The target is a bacterial KilA-N DNA-binding domain-containing protein.

Target sequence: MNNIVKFEEVEKKIINLRKQKVIIDSDVAKLYGVETRDVNKAVKNNLDKFPVGYIYELTAGELDNLRGEFSTTKFSKTRALPKAFTEKGLYMLATIIKSKRAT

Starting nanobody, numbered sequentially rather than by an antibody scheme: DVQLQESGGGLVQAGGSLRLSCAASGSVTFDLLAGWWRQAPGKEREFVARIEVLVFIKLADSVKGRFTISIDSAENTLALQMNRLKPEDTAVYYCFADDLGDYWGQGTQVTVSS

This is the structural model for those sequences.
């Protein structure tokens, strides 16, 4: 399950944000078998490798629009707005994560 | 040691289907960039399909709607499903992976007869 990537399931994680195809940090974490905090730490430690247009931080309004209504299972303790990765941003992130694993 | 090995090529009539498979061995994976390129006799190698970072798929215009690319990470294989094949699809098909370095398969012949 965790090692199987199906195109149809991955395609559903691609969203449109500000006229760009992106994938949010929590979904990236799931794809690479890491935690969302590890994704965000990789960005923070390599910020010079993410020029403008690689990563967008969602606004609260953008997040609400993309989620639709909340289920009765709530996220009451989470306050950080997710980051969204463009194709270039995700490629750079994946390169960083892969290099770290190889060493 | 062969790090990428294609299979599934062969002779098929126009309108038919083939499924190509590429097995990766050793430490090579399809996690960064994986794809298929092809070369017809007397022509340069050309792009067919790719997946970037397990998420972003691109297909050459000539194969859109007919070919589908996929990865099975558990089996460490890359696949190309080819439907509605045309004589123009006749070529040697090469598996490609960029995994902190470029890796190419040996190629598998696809021949589409009219």
């Amino acid at each position: 399950m965790n090692n199987i990537v199906k195109f149809e399931e991955v395609e559903k994680k691609i969203i449109n944000l500000r006229k760009q195809k992106v994938i949010i940090d929590s979904d990236v974490a799931k794809l690479y078998g890491v935690e969302t905090r590890d994704v965000n730490k990789a960005v923070k430690n390599n910020l010079d490798k993410f020029p403008v247009g690689y990563i967008y931080e969602l606004t609260a309004g953008e997040l609400d629009n993309l989620r639709g209504e909340f289920s009765t299972t709530k996220f009451s303790k989470t306050r950080a707005l997710p980051k969204a990765f463009t194709e270039k941003g995700l490629y750079m992130l994946a390169t960083i994560i892969k290099s770290k694993r190889a060493t | 040691d062969v790090q990428l090995q294609e299979s599934g090529g062969g002779l098929v009539q126009a309108g038919g289907s083939l499924r190509l498979s590429c097995a990766a061995s050793g430490s090579v994976t399809f996690d960064l960039l994986a794809g298929w390129w092809r070369q017809a006799p007397g022509k340069e190698r050309e792009f067919v399909a790719r997946i970037e970072v397990l998420v972003f798929i691109k297909l050459a215009d000539s194969v859109k709607g007919r070919f589908t690319i996929s990865i099975d990470s558990a089996e460490n294989t890359l696949a190309l499903q080819m439907n509605r094949l045309k004589p123009e699809d006749t070529a040697v098909y090469y598996c490609f992976a960029d995994d902190l370095g470029d890796y190419w398969g040996q190629g598998t012949q696809v021949t589409v007869s009219s």

All structures and binding effects described here are computed predictions, and none has been measured.

The first variant, F56L, replaces Phe56 in the binder's CDR2. The starting design, which serves as the current lead, has no reliable docked position, so this residue has no known partners. The predicted outcome is a loss of affinity. The variant is not reliably placed either, so contacts cannot explain the loss.

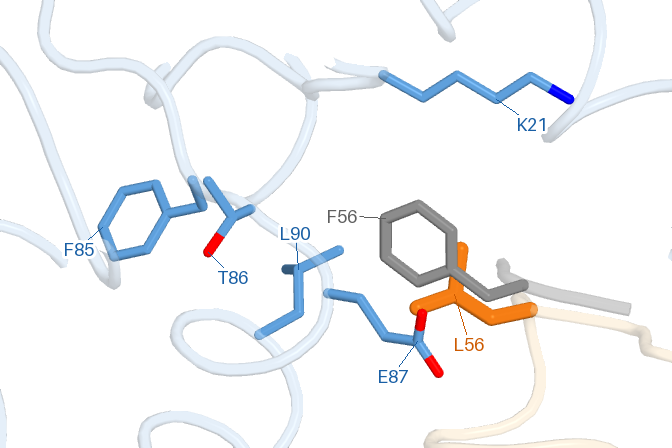
F56L is shown near target Thr86, Glu87 and Leu90, with the old side chain in gray, the new one in orange and target residues in blue. Each close-up shows one of several predicted models, with close polar atoms joined by dashes; the text goes by what most predictions agree on, which may be fewer bonds.

L32R exchanges a CDR1 leucine, also without assignable contacts, for a positively charged arginine. Under L32R, the modelled interface becomes neither stronger nor weaker. The docking remains uncertain, and the mutation is not kept.

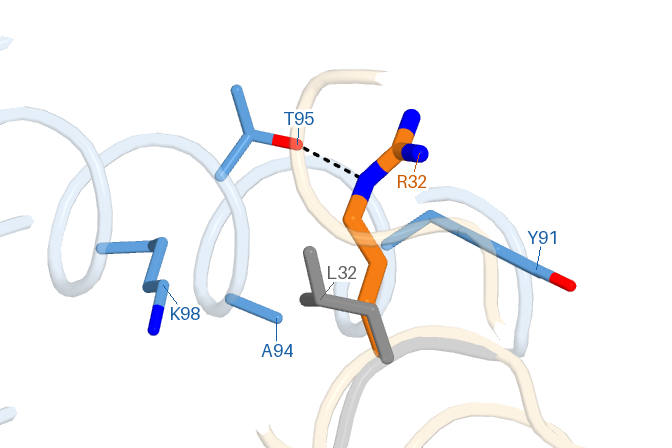
L32R is shown with target Tyr91, Ala94, Thr95 and Lys98.

F56W enlarges the ring of binder Phe56, whose partners are undefined in the current lead. The mutation is expected to leave the strength of the complex about the same, and it is not adopted. Trp56 does settle against target Thr86, Glu87 and Leu90. Since tryptophan is tolerated and leucine is not, this position may favor a broad aromatic surface.

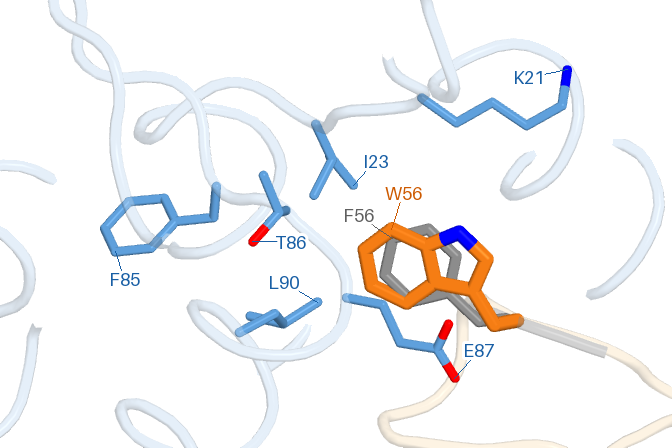
F56W is shown with target Ile23, Thr86, Glu87 and Leu90.

D31S removes the negative charge of Asp31 in CDR1, another residue with no established contacts. Predicted binding resembles that of the current lead. No dependable arrangement of the two chains emerges, and Asp31 stays.

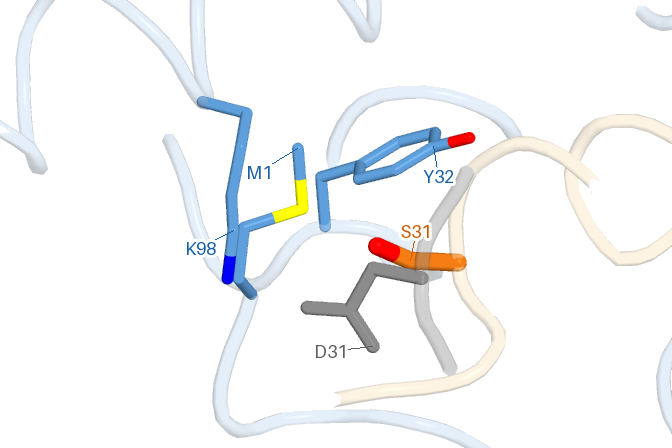
D31S is shown with target Met1, Tyr32 and Lys98.

I57W puts a large aromatic side chain in place of CDR2 Ile57, whose position on the target is likewise unresolved. The predicted outcome is essentially no change in affinity. Trp57 cannot be placed with confidence, so the variant reveals little about this site and is set aside.

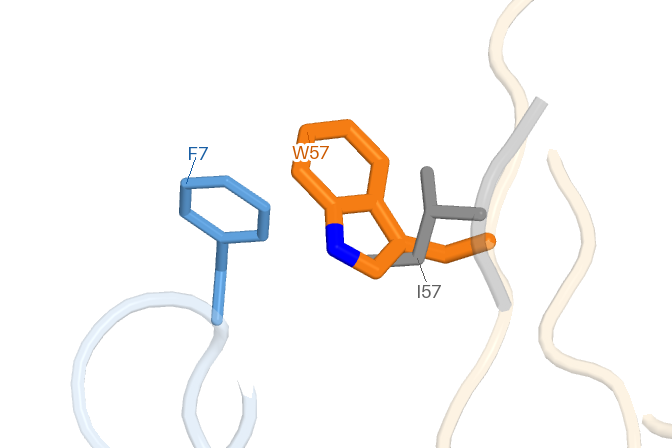
I57W is shown beside target Phe7.

The next variant combines V53S and F56L, at CDR2 residues that both lack defined partners. Under this pair, the interface is predicted to become weaker, and the docking is still unsettled. F56L is unfavorable by itself and could account for the loss, leaving the effect of Ser53 unknown.

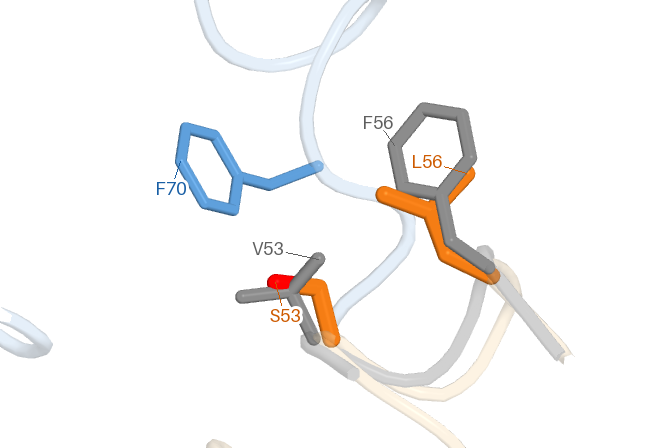
V53S and F56L are shown near target Phe70, with the old binder laid onto the new pose.

V53A trims binder Val53, which has no assigned contacts, to a methyl side chain. The mutation is expected to strengthen the complex, and this variant becomes the current lead. The binder now docks in a defined way, with Ala53 resting against target Leu90 and its backbone hydrogen bonding to target Tyr32. The smaller side chain plausibly lets CDR2 approach closely enough to make that bond.

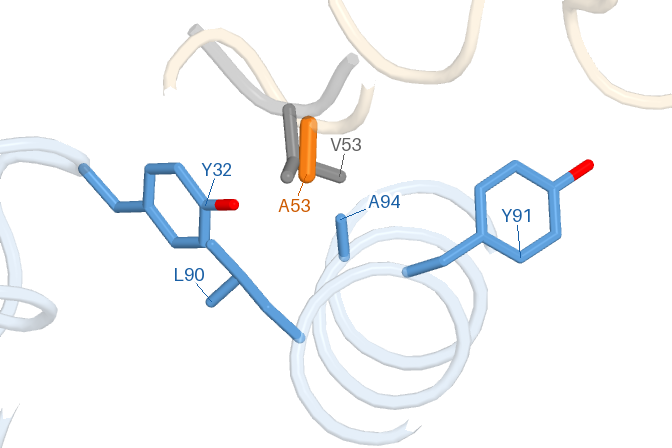
V53A is shown with target Tyr32, Leu90, Tyr91 and Ala94.

L54V shortens the neighboring binder residue, Leu54, which only grazes target Phe7, Val10, Leu31 and Tyr32. Predicted binding falls far behind that of the current lead. The defined docking is lost as well. Such light contacts hardly explain so large an effect, although valine, which branches next to the backbone, may disfavor the loop shape needed for docking.

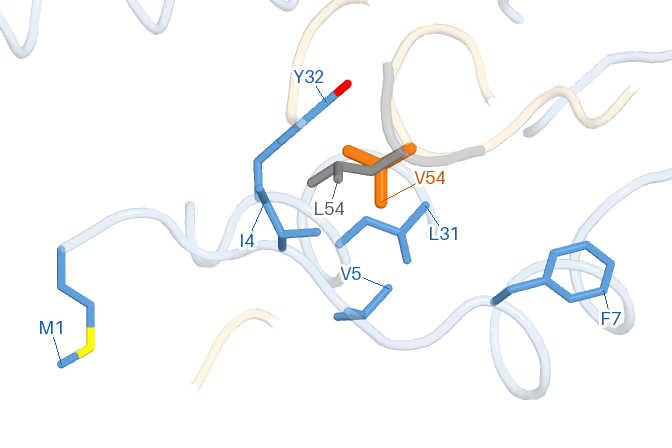
L54V is shown with target Val5, Phe7, Leu31 and Tyr32.

I57F changes binder Ile57, which in the current lead lies against target Phe7. The predicted outcome is a gain of affinity, and the mutation is carried forward. Phe57 spreads across target Val5, Lys6, Phe7 and Val10, suggesting that a flat ring covers this largely nonpolar patch better than isoleucine does. Tryptophan brought no benefit here, but it was tried before V53A gave a defined docking.

The surrounding interface also shifts. Binder Leu54 meets target Val5, binder Ser70 meets target Lys6, and binder Lys58 forms a salt bridge with target Glu87. Meanwhile, binder Ile51, Glu52 and Phe56 lose their packing with target Phe7, Tyr91 and Ile14, respectively.

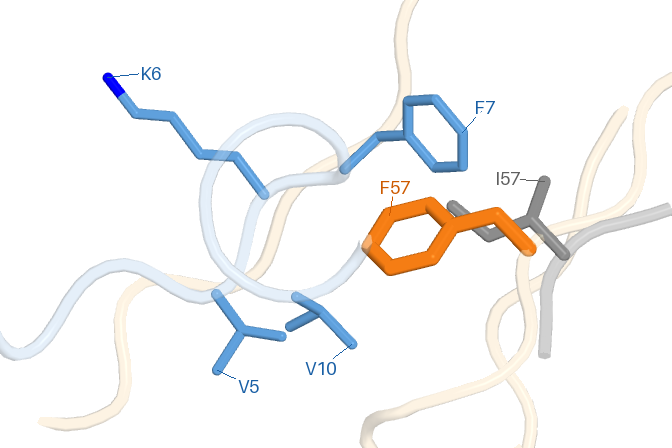
I57F is shown with target Val5, Lys6, Phe7 and Val10.

V55I adds a carbon to binder Val55, which sits among target Val10, Ile14, Ile23 and Leu90. Under V55I, the modelled interface becomes weaker. Ile55 keeps Ile14, Ile23 and Leu90 but trades Val10 for target Leu31, while binder Phe56 regains target Ile14. Valine may already fill this hydrophobic site, so that extra bulk worsens the fit.

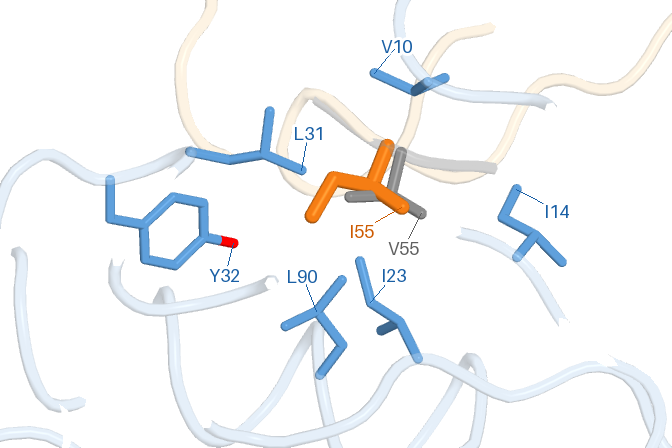
V55I is shown with target Val10, Ile14, Ile23, Leu31 and Leu90.

D31E lengthens binder Asp31, which makes only marginal contact with target Lys98. The mutation is expected to leave the strength of the complex essentially unchanged, and it is not retained on its own. Glu31 brushes target Ala94, Lys98 and Arg101 without forming a salt bridge, which may be why the added reach brings no benefit.

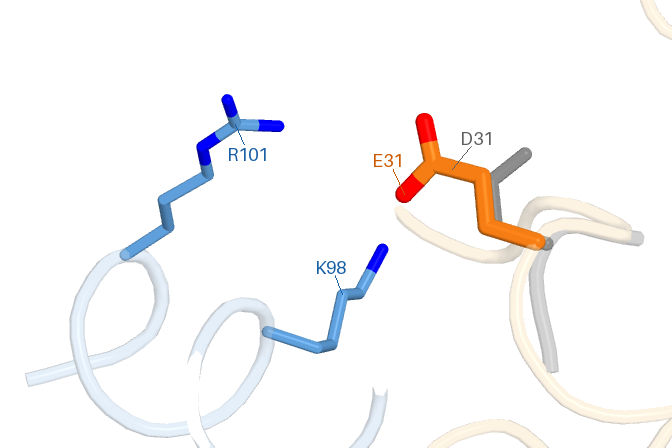
D31E is shown with target Lys98 and Arg101.

The next variant pairs D31E with E52T. Binder Asp31 lies at the edge of target Lys98, while binder Glu52 presses against target Glu87, bringing like charges together. Predicted binding surpasses that of the current lead, and both mutations are carried forward.

Thr52 hydrogen bonds to target Glu87 and packs against both it and Tyr91. Glu31 now lies along target Lys98 and forms salt bridges with Lys98 and Arg101. Binder Phe56 gains target Ile14, Val22 and Ile23, while the contacts of binder Leu54 with target Tyr32, Lys58 with Glu87, and Ser70 with Lys6 disappear. Because D31E alone is neutral, relief of charge repulsion by E52T is a likely contributor. E52T is not tried separately, however, and the gain may need both mutations.

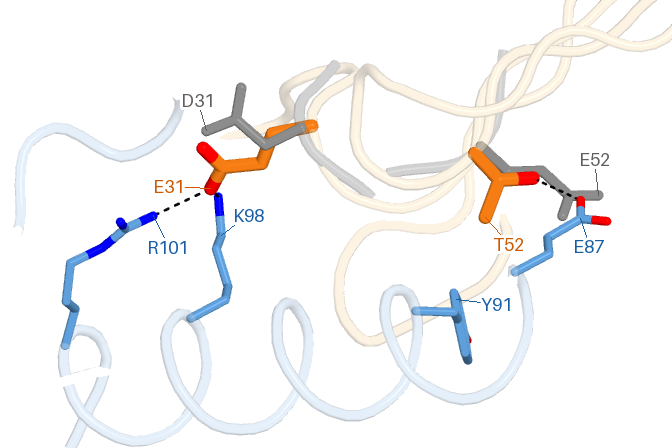
D31E and E52T are shown with target Glu87, Tyr91, Lys98 and Arg101.

V55I is next combined with F57I. Binder Val55 contacts target Ile14, Ile23 and Leu90, and binder Phe57 covers target Val5, Lys6, Phe7 and Val10. The predicted outcome is a loss of affinity. Ile55 additionally reaches target Val10 and Leu31, but Ile57 retains only Phe7. Target Val5 also loses its packing with binder Leu54 and Ile71 and its backbone hydrogen bond to Ile71. Both mutations run against earlier single-site results, so both may contribute.

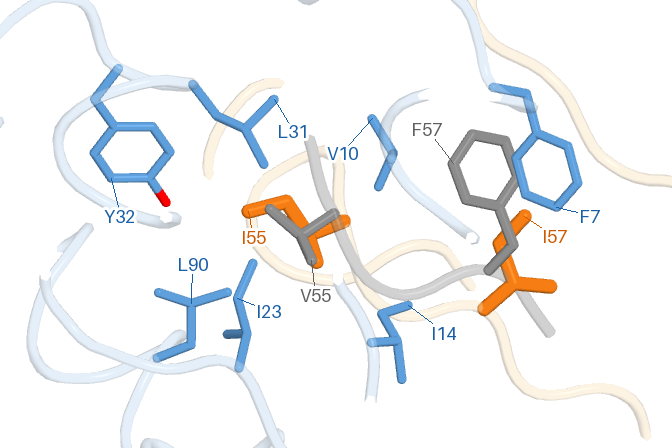
V55I and F57I are shown with target Phe7, Val10, Ile14, Ile23, Leu31 and Leu90.

D98E extends Asp98 in the binder's CDR3, which packs against target Tyr91 and hydrogen bonds to it. Under D98E, the interface is predicted to become neither stronger nor weaker. Glu98 loses the packing but keeps the hydrogen bond, suggesting that either carboxylate can serve. The current lead keeps Asp98.

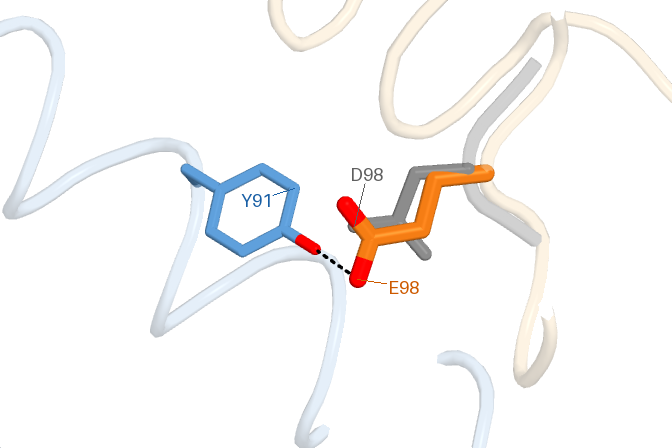
D98E is shown beside target Tyr91.

L100M replaces CDR3 Leu100, which rests on target Lys98. The mutation is expected to leave the complex about as strong as before, and it is not adopted. Met100 touches target Thr95, Lys98 and Ser99. The wider contact may simply be offset by the cost of ordering a more flexible side chain.

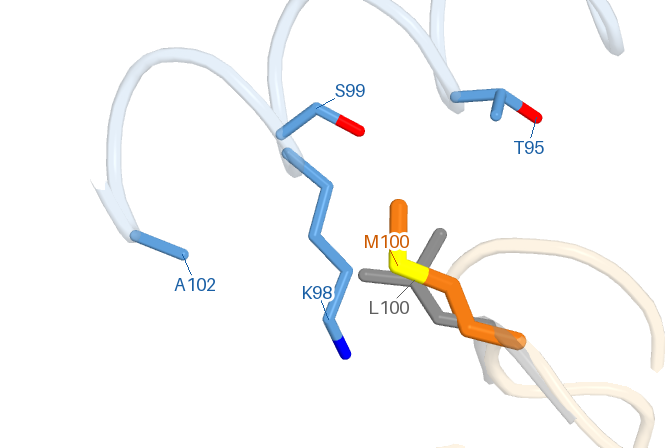
L100M is shown with target Thr95, Lys98, Ser99 and Ala102.

F57T and L100G together shrink binder Phe57, which spans target Val5, Lys6, Phe7 and Val10, and binder Leu100, which leans on target Lys98. Predicted binding trails that of the current lead. Thr57 scarcely reaches Phe7, and Gly100 makes no persistent contact. Binder Val55 picks up target Val10, but framework Ile71 and Ser73 lose their backbone hydrogen bonds to target Val5 and Asn3, and Ile71 no longer packs against Val5. Lost nonpolar surface and backbone pairing probably explain the decline, though the two mutations cannot be separated.

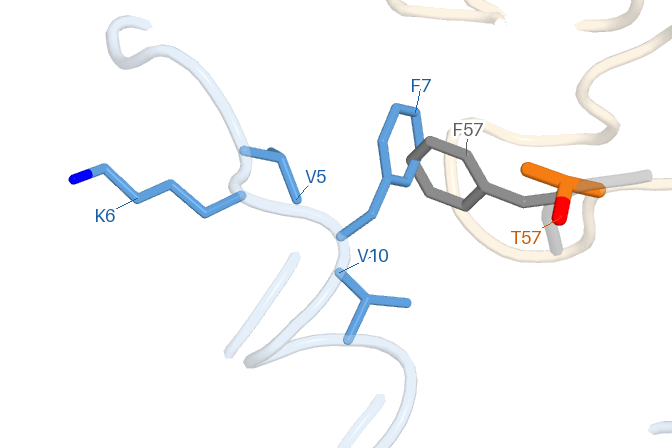
F57T is shown with target Val5, Lys6, Phe7 and Val10.

L32W is combined with L100G. Binder Leu32 sits against target Ala94, Thr95 and Lys98, and binder Leu100 shares the contact with Lys98. The predicted outcome is a large loss of affinity. Trp32 packs against target Tyr91, Ala94, Thr95 and Lys100 and hydrogen bonds to the backbone of Ala94 and Lys98. Yet Gly100 has no stable partner, binder Asp99 loses its salt bridge to target Lys98, and binder Ile71 loses its packing against target Val5. The bulky ring, the missing leucine or both may disturb the arrangement around Lys98.

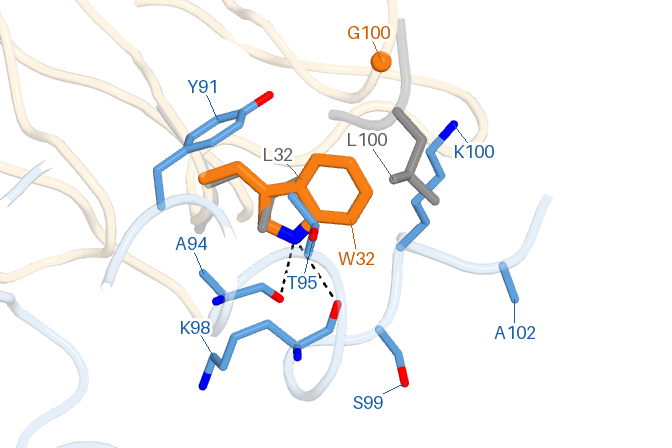
L32W and L100G are shown with target Tyr91, Ala94, Thr95, Lys98 and Lys100.

The best design overall carries D31E, E52T, V53A and I57F. It has a confidently modelled interface and is predicted to bind far better than the starting nanobody.

Final sequence: DVQLQESGGGLVQAGGSLRLSCAASGSVTFELLAGWWRQAPGKEREFVARITALVFFKLADSVKGRFTISIDSAENTLALQMNRLKPEDTAVYYCFADDLGDYWGQGTQVTVSS

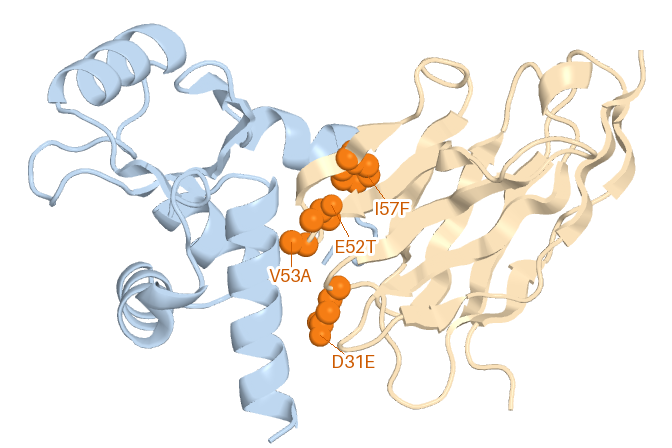
The whole final complex is shown with the target in pale blue, the binder in pale orange and the side chains that differ from the start as orange spheres.

For this target, the predictions favor a hydrophobic CDR2 with closely matched side chain sizes. On the binder, that means a small alanine at 53 against target Leu90, leucine at 54 beside target Val5, and valine at 55 among target Ile14, Ile23 and Leu90. Position 56 suits an aromatic ring, which in the final model contacts target Ile14, Lys21 to Ile23, Thr86, Glu87 and Leu90. Phenylalanine at 57 covers target Val5 to Phe7 and Val10, while framework Ile71 and Ser73 pair with the backbone of the target's N-terminal segment.

The favored polar contacts complement the target's charges. Target Glu87 accepts a neutral hydrogen bond donor, binder Thr52, and a salt bridge from binder Arg50. Target Tyr91 takes an acidic partner at binder position 98. Target Lys98 is surrounded by binder Thr29, Glu31 and Asp99, with Glu31 also reaching target Arg101. Binder Leu32 and either leucine or methionine at 100 supply nonpolar packing beside Lys98.

The predictions argue against valine at binder position 54, isoleucine at 55, leucine at 56 and giving up the ring at 57. On the evidence of combined mutations only, they also disfavor a negative charge at 52 and glycine at 100 paired with either Thr57 or Trp32. Additional contacts alone do not reliably improve predicted binding.